# An antibody Fv against a plasmid stabilization protein from the Microgenomates group

Target sequence: MTYQIFYVESVLEDIQRLDNVTKKRLKKKIEIYIKNPLRYASKLISPSLGTYRWRIGNYRVVFDLKDKQVIILKIKHRREIYR

Starting Fv, numbered sequentially along each chain: VH: QVQLVQSGAEVKKPGSSVKVSCKASGGTLSNYVVGWVRQAPGQGLEWVGSVLVVFDSPNYARKFQGRVTITADKSSNIAYMELTSLRFEDTAVYYCARSIRYGKGGLSVVSHHDFGVWGQGTTVTVSS VL: QSALTQPPSASGSPGQSVTISCTGTYNDIGAYNYVSWYQQHAGKVPKLMIFEVSRRLSGVPDRFSGSKSGNTASLTVSGLQAEDEADYYCSSYDSSRNELVFGGGTKLTVL

In silico complex, binder last:
Amino acid sequence: MTYQIFYVESVLEDIQRLDNVTKKRLKKKIEIYIKNPLRYASKLISPSLGTYRWRIGNYRVVFDLKDKQVIILKIKHRREIYR
Amino acid sequence: QVQLVQSGAEVKKPGSSVKVSCKASGGTLSNYVVGWVRQAPGQGLEWVGSVLVVFDSPNYARKFQGRVTITADKSSNIAYMELTSLRFEDTAVYYCARSIRYGKGGLSVVSHHDFGVWGQGTTVTVSS
Amino acid sequence: QSALTQPPSASGSPGQSVTISCTGTYNDIGAYNYVSWYQQHAGKVPKLMIFEVSRRLSGVPDRFSGSKSGNTASLTVSGLQAEDEADYYCSSYDSSRNELVFGGGTKLTVL
């Protein structure tokens, strides 16, 4: 099963501000997780934030899944999960 | 209005390497995919590879795997394609191109494989 | 050999409609909606016209339309004009190889 990944523009801007070690970790895990997105995901209780979440170290990746497409909506540090 | 300006024409011998640069002005590469597409004389378009610049995450056509390296320097706003072990059949114009950004379900997303801004092309001639 | 098959040429008179086909496989055209069309005038760089099968890029006239059925995508140019004379390339994402692929190109001649 092949999933295509899309990044919302604001997510790309946020990734740009991360250090290189964090970028490499995110890249590696996303490449693994995209092969079976729901296996590694938690379903969010409040769908207004997005449908699913991956945990990658101290980061949370919020995404929607539709028609074999994964749309990355947010990448946030766990300290930033409030508001 | 973003523009992509590529390095000049190259004449190379078989077995050597070429590195083509692609500098963006009037816009950035950092939040986009940069693709490299070549066109041999009288022939069609052929995808060489692409890089998702923010992650330095290249993807190469299988035909070029092992001979091509695609990179981008975000601080200088320049992308590069290096092709090694050159053959006569590598003679072509090499284009860089930047992906489009578009609306998808109310979101602004970046395409991984649709290229809206193209460089002028760099002619690479492999000749003995 | 090109991964996607296009007719080498097509022609029409001004005002007519011409359809250019692009045939691939389930993995590159049938399964997903990633077909794009590029126009290339002689001596010029390629220009993206249509993406996601049928979406026109801003500024592209509505006489250019795209569609697909099964493993075949189509570009239709209606109300043909002299400036439409160019080479046209389809492209799509091949999910089995994880590669972007192009058709061989179609030279459109306006008679």
């Amino acid at each position: 099963m092949t999933y295509q990944i899309f990044y919302v523009e604001s997510v790309l801007e946020d990734i740009q501000r991360l250090d290189n070690v964090t970028k490499k970790r995110l890249k590696k895990k996303i490449e693994i997780y995209i092969k079976n997105p729901l296996r590694y995901a938690s379903k969010l209780i409040s769908p207004s934030l997005g449908t699913y979440r991956w945990r990658i170290g101290n980061y949370r990746v919020v995404f929607d899944l539709k028609d074999k497409q994964v749309i990355i909506l947010k990448i946030k540090h766990r300290r930033e999960i409030y508001r | 209005q973003v523009q992509l300006v590529q390095s000049g024409a190259e004449v190379k011998k078989p077995g050597s390497s070429v590195k083509v640069s692609c500098k963006a002005s009037g816009g950035t590469l950092s939040n986009y995919v940069v693709g490299w597409v070549r066109q041999a004389p009288g022939q069609g378009l052929e995808w060489v590879g692409s890089v998702l610049v923010v992650f330095d995450s290249p993807n190469y056509a299988r035909k070029f795997q092992g001979r091509v390296t695609i990179t981008a320097d975000k601080s200088s706003n320049i992308a590069y394609m290096e092709l090694t072990s050159l053959r006569f059949e590598d003679t072509a114009v090499y284009y860089c191109a930047r992906s489009i950004r578009y609306g998808k379900g109310g979101l602004s997303v970046v395409s991984h494989h649709d290229f809206g801004v193209w460089g002028q092309g760099t002619t690479v001639t492999v000749s003995s | 050999q090109s991964a996607l098959t296009q007719p080498p040429s097509a022609s029409g008179s001004p005002g007519q409609s011409v359809t250019i086909s692009c045939t691939g496989t389930y993995n590159d055209i049938g399964a997903y909606n990633y077909v794009s069309w590029y126009q290339q005038h002689a001596g010029k760089v390629p220009k993206l016209m249509i993406f996601e099968v049928s979406r026109r890029l801003s500024g592209v006239p509505d006489r250019f339309s795209g569609s697909k059925s099964g493993n075949t995508a189509s570009l239709t140019v209606s109300g043909l004009q002299a400036e439409d004379e160019a080479d046209y390339y389809c492209s799509s994402y091949d999910s089995s190889r994880n590669e972007l692929v192009f058709g061989g190109g179609t030279k459109l001649t306006v008679l």

All structures and binding outcomes here came from prediction, not measurement.

## VH F55L and VL Y34F

VH F55, in CDR-H2, lay against target Y7, I15, K23, L26 and K27, while VL Y34, in CDR-L1, touched Q4. (Residues without a chain label belong to the target.) This candidate was predicted to preserve affinity, and the starting design was retained.

The smaller leucine no longer reached L26 or K27, while VL F34 added F6. Either both swaps mattered little, or a loss offset a gain.

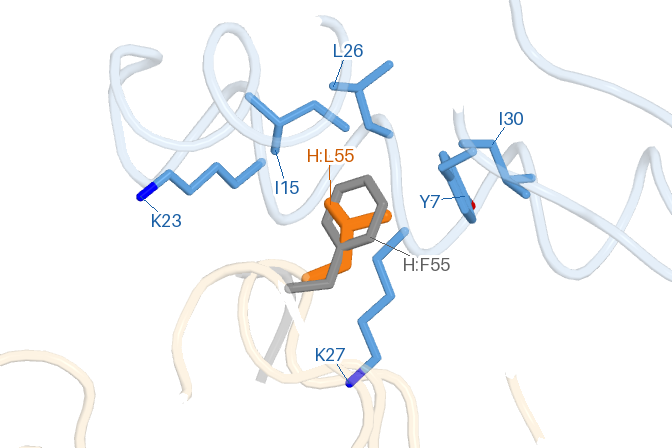
VH F55L near target Y7, I15, K23, L26, K27 and I30, with the old side chain gray, the new one orange and target residues blue. Dashes in these pictures mark polar contacts in a single prediction; only those that persist from model to model count as bonds in the text.

## VH F55L, V109I and H112G

VH F55L was paired with swaps in CDR-H3, where VH V109 covered F6, Y7 and V8, and VH H112 touched Y7. Against the starting design, this was predicted to be a poorer binder, and it was dropped.

The Fv shifted: VH L55 and G112 had no lasting contacts, and VH I109 only grazed Y7. Since the leucine had been tolerated before, the CDR-H3 swaps were the likelier cause, perhaps by loosening the loop's fit.

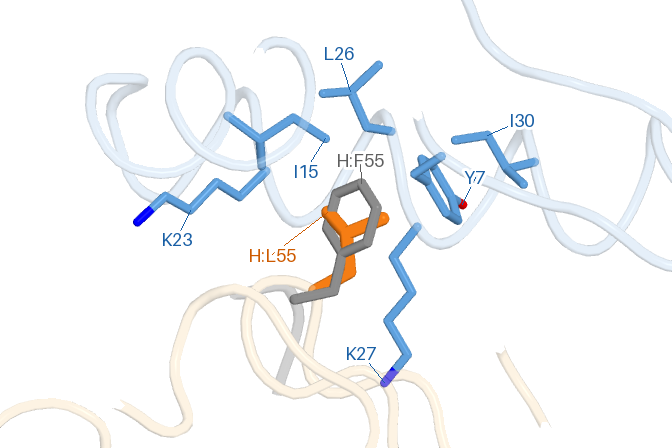
VH F55L with target Y7, I15, K23, L26, K27 and I30.

## VH V110H

VH V110, in CDR-H3, rested against L12 on a target helix. The prediction placed the histidine candidate below the starting design, which stayed.

Histidine still touched L12 and added hydrogen bonds to E9 and, backbone to backbone, to Y7. These contacts did not explain the loss, though burying a larger, polar ring beside leucine may have cost more than the bonds repaid.

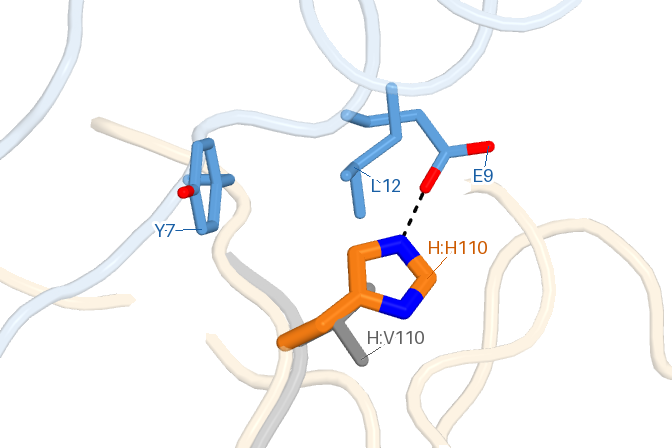
VH V110H with target Y7, E9 and L12.

## VH K104R, VL Y34F and VL Y93L

VH K104, in CDR-H3, touched F6 and hydrogen-bonded to Q69. VL Y34 and the CDR-L3 residue VL Y93 both met Q4. Modelled binding improved, making this the best design so far.

Arginine kept the Q69 bond but left F6, and VL L93 still met Q4. VL F34 now spanned Q4, F6 and Q69, while VH H113 replaced VH V109 against F6. Nonpolar side chains may have fitted these strands better, but no swap was tested alone.

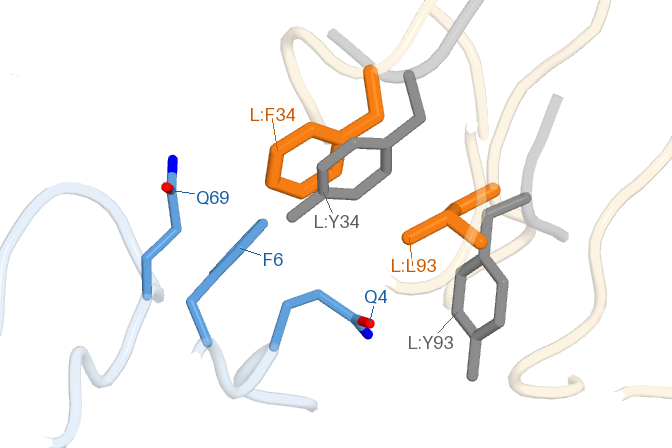
VL Y34F and Y93L with target Q4, F6 and Q69.

## VH L52A

VH L52, in CDR-H2, leaned on the ring of Y7. With alanine, predicted affinity fell sharply, so leucine stayed.

Alanine did not reach the target, and nearby VH F55 lost L26 and I30. New contacts with L12 and Q16 did not compensate. The leucine probably both covered Y7 and supported the loop that positioned VH F55.

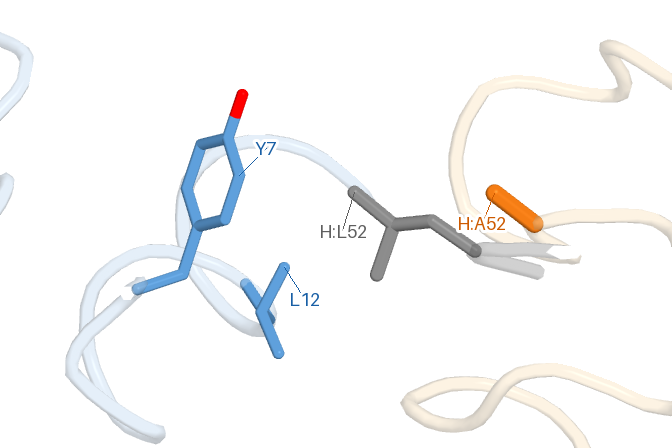
VH L52A with target Y7 and L12.

## VH P58E and L107Y

VH P58, in CDR-H2, had no regular target partner, while VH L107, in CDR-H3, sat against V8 and L73. The pair appeared neutral in the model and was not adopted.

Glutamate formed a salt bridge with K27. Tyrosine kept the leucine's contacts, reached I71 and hydrogen-bonded to D64, but VH V110 lost a backbone bond to Y7. The additions may have been offset by that loss, or by the cost of stripping water from polar groups.

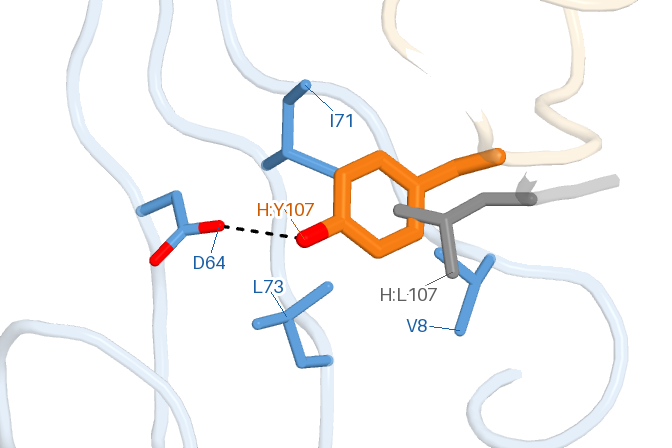
VH L107Y with target V8, D64, I71 and L73.

## VH S108L

VH S108, in CDR-H3, hydrogen-bonded to E9 through both backbone and side chain. This candidate was annotated as neutral for predicted affinity, and serine was retained.

Leucine kept the backbone bond and lay against E9. The hydroxyl therefore seemed dispensable, at least when packing replaced it.

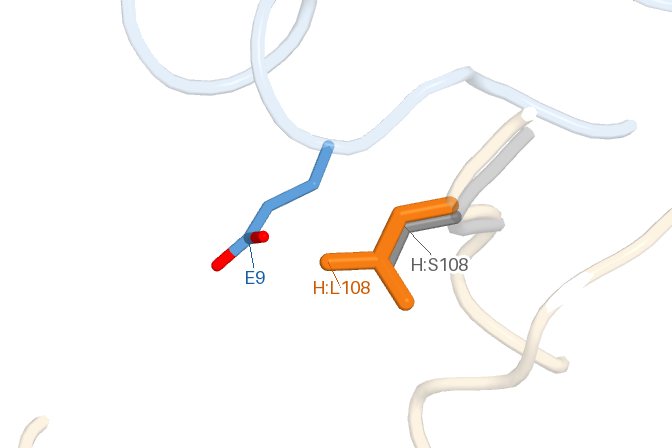
VH S108L with target E9.

## VH F55N and V110Y

By now VH F55 contacted Y7, I15, K23, L26, K27 and I30. VH V110 touched L12 and made a backbone bond with Y7. Against the best design so far, the candidate was predicted to bind far more poorly and was discarded.

The model could not place the Fv reliably, leaving no contacts to interpret. Asparagine was plausibly too small and polar for its hydrophobic patch, and tyrosine too bulky, but their effects could not be separated.

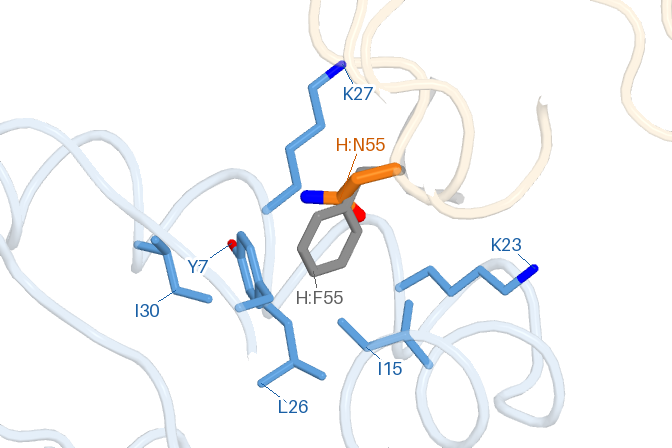
VH F55N with target Y7, I15, K23, L26, K27 and I30.

## VL A31L

VL A31, in CDR-L1, made no consistent contact with the target. The prediction put the leucine candidate ahead, and it became the best design so far.

Leucine also stayed off the target. However, neighbouring VL Y32 gained contact with Q69 and a hydrogen bond to the K68 backbone, and VH R104 reached I71. The benefit was probably indirect, through the seating of nearby loops.

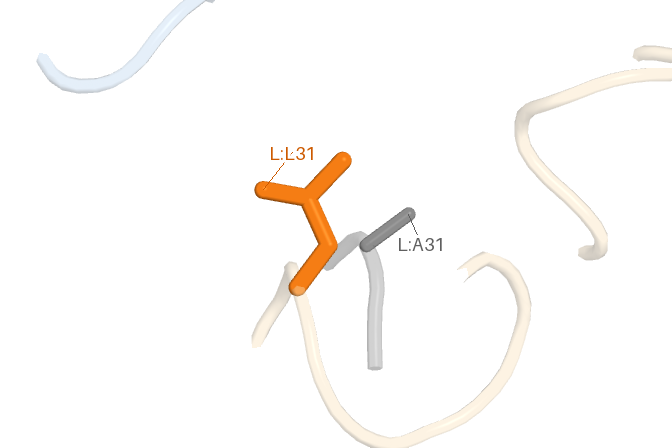
VL A31L, with no target residue close enough to be drawn.

## VH S57T and VL L93M

VH S57, in CDR-H2, brushed K27 and E31, while VL L93 touched Q4. Predicted binding deteriorated, and neither swap was kept.

Threonine settled against K27, but methionine lost Q4. Contacts of VH N31 with E13 and VH H113 with F6 also disappeared. Flexible methionine may have held Q4 less well than leucine or tyrosine, although threonine could have shared the blame.

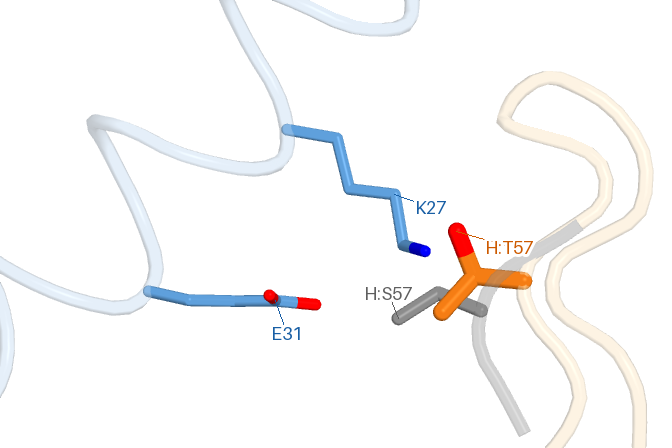
VH S57T with target K27 and E31.

## VH R104L and VL Y32F

VH R104 hydrogen-bonded to Q69 and touched I71. VL Y32 lay against Q4, K68 and Q69 and hydrogen-bonded to the backbones of T2 and K68. Computed affinity moved downward, so the pair was set aside.

Both new side chains kept the packing but could not form those hydrogen bonds, and VH H113 left F6. Either missing polar group might have explained the loss.

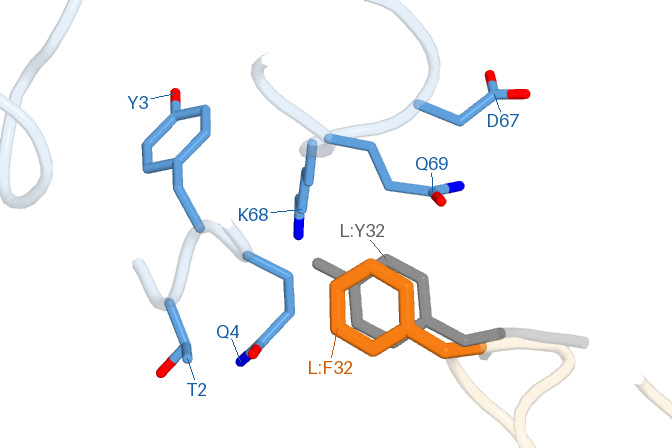
VL Y32F with target T2, Y3, Q4, D67, K68 and Q69.

## VH H112P and VL Y32F

Here VL Y32F, which removed the hydroxyl bonded to T2 and K68, accompanied a swap at VH H112, by then out of regular contact with the target. The pair appeared to boost modelled binding and became the best design so far.

Proline met F6 as VH H113 withdrew, and it may also have stiffened CDR-H3. VL F32 kept the same contacts as in the previous candidate. That comparison suggested that proline helped here, that losing VH R104 had hurt there, or both.

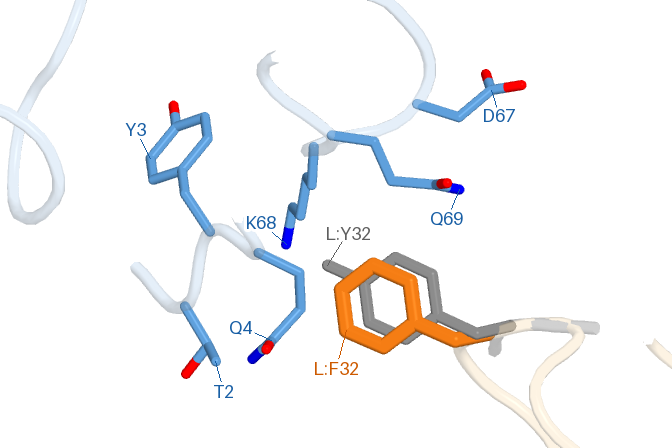
VL Y32F beside target T2, Y3, Q4, D67, K68 and Q69.

## VH L107S, V110W and H113I

In CDR-H3, VH L107 covered V8 and L73, VH V110 touched E9 and L12 and bonded to the Y7 backbone, and VH H113 skimmed F6. The candidate was predicted to lower affinity greatly and was dropped.

Serine only brushed V8, tryptophan kept just L12, and isoleucine made no lasting contact. VL F32 also lost Q4 and Q69. Serine probably left a hydrophobic patch uncovered, while tryptophan may have crowded the loop, consistent with the other large replacements for VH V110.

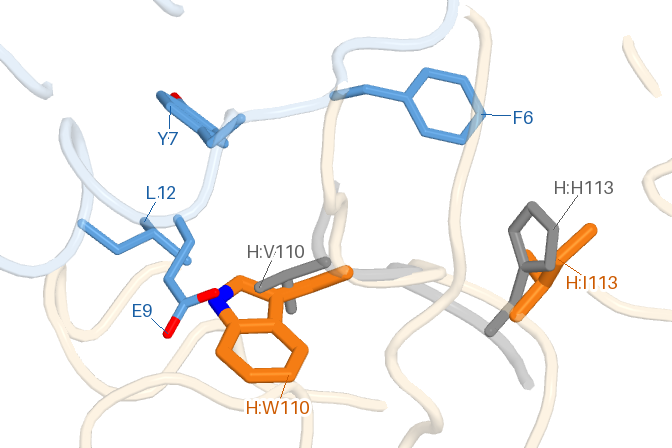
VH V110W and H113I with target F6, Y7, E9 and L12.

## VH R101A and S108T

Both CDR-H3 residues engaged E9, VH R101 through a salt bridge and VH S108 through hydrogen bonds. Predicted binding was about equal to that of the best design so far, which was retained.

Alanine gave up the salt bridge, while threonine kept the backbone bond and rested against E9. VH Y32 gained a hydrogen bond to E9, and VH S57 lost one to E31. The salt bridge seemed replaceable, perhaps because E9 found another partner.

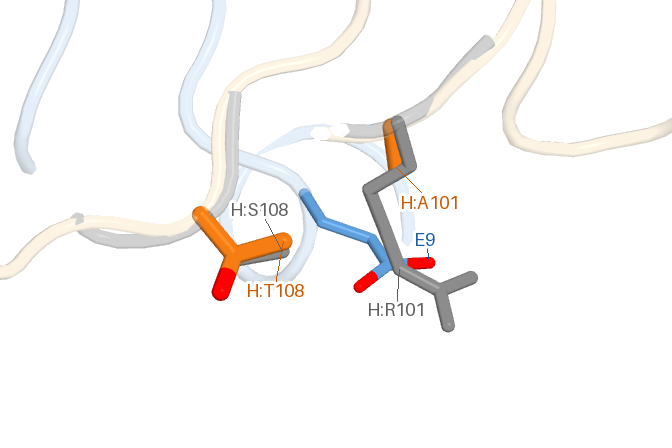
VH S108T and R101A with target E9.

## VH S108A, VH P112Y and VL S95Q

VH S108 hydrogen-bonded to E9, VH P112 sat against F6, and VL S95, in CDR-L3, grazed T2 and Q4. The prediction placed this candidate far below the best design so far, and it was discarded.

Alanine kept only the backbone bond, and glutamine gained a hydrogen bond to Q4. Tyrosine met I5 and Y7 instead of F6, while VH R104 lost I71. Since other swaps at VH 108 had been tolerated, replacing proline with a bulky ring was a plausible but unproven cause.

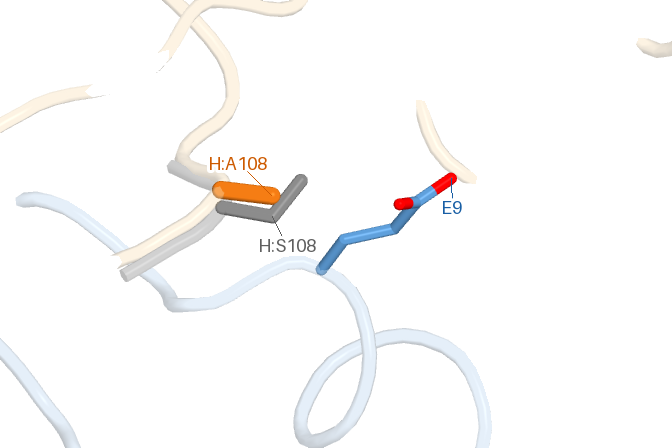
VH S108A with target E9.

## The best design overall

The best design carried VH K104R and H112P with VL A31L, Y32F, Y34F and Y93L. It was predicted to bind far better than the start, with a confidently modelled interface.

Final sequence: VH: QVQLVQSGAEVKKPGSSVKVSCKASGGTLSNYVVGWVRQAPGQGLEWVGSVLVVFDSPNYARKFQGRVTITADKSSNIAYMELTSLRFEDTAVYYCARSIRYGRGGLSVVSPHDFGVWGQGTTVTVSS VL: QSALTQPPSASGSPGQSVTISCTGTYNDIGLFNFVSWYQQHAGKVPKLMIFEVSRRLSGVPDRFSGSKSGNTASLTVSGLQAEDEADYYCSSLDSSRNELVFGGGTKLTVL

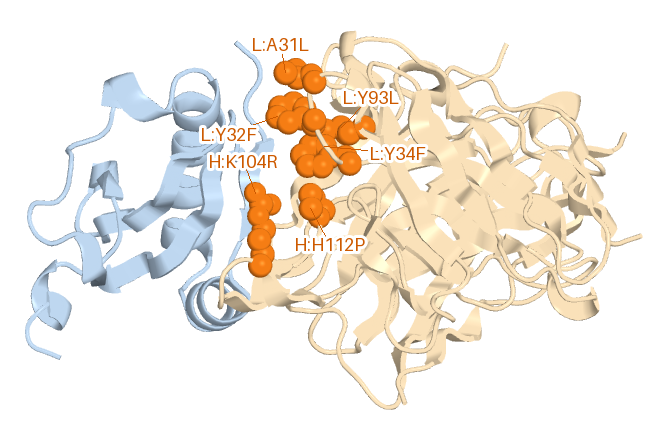
The final complex, with the target pale blue, the binder pale orange and side chains that differ from the start as orange spheres.

## What this target wants from a binder

The predictions favor hydrophobic cover over Y7 and the adjoining helices. Leucine at VH 52 had the clearest support, alongside phenylalanine, or possibly leucine, at VH 55. In CDR-H3, they favor a large side chain at VH 107 over V8 and L73, compact valine at VH 110 beside L12, and proline at VH 112 against F6. Backbone bonds from VH 108 and 110 held E9 and Y7, while the side chains aimed at E9 looked negotiable.

Around Q4, F6 and Q69, the favored combination was phenylalanine at VL 32 and 34, leucine at VL 93 and a hydrogen-bonding arginine at VH 104. Leucine at VL 31 appeared to help indirectly.

The predictions argue against shrinking VH 52 or enlarging VH 110. Less firmly, because those swaps came in groups, they discourage small polar residues at VH 55 or 107, and glycine or tyrosine at VH 112. Extra hydrogen bonds and salt bridges were no guarantee of better predicted binding.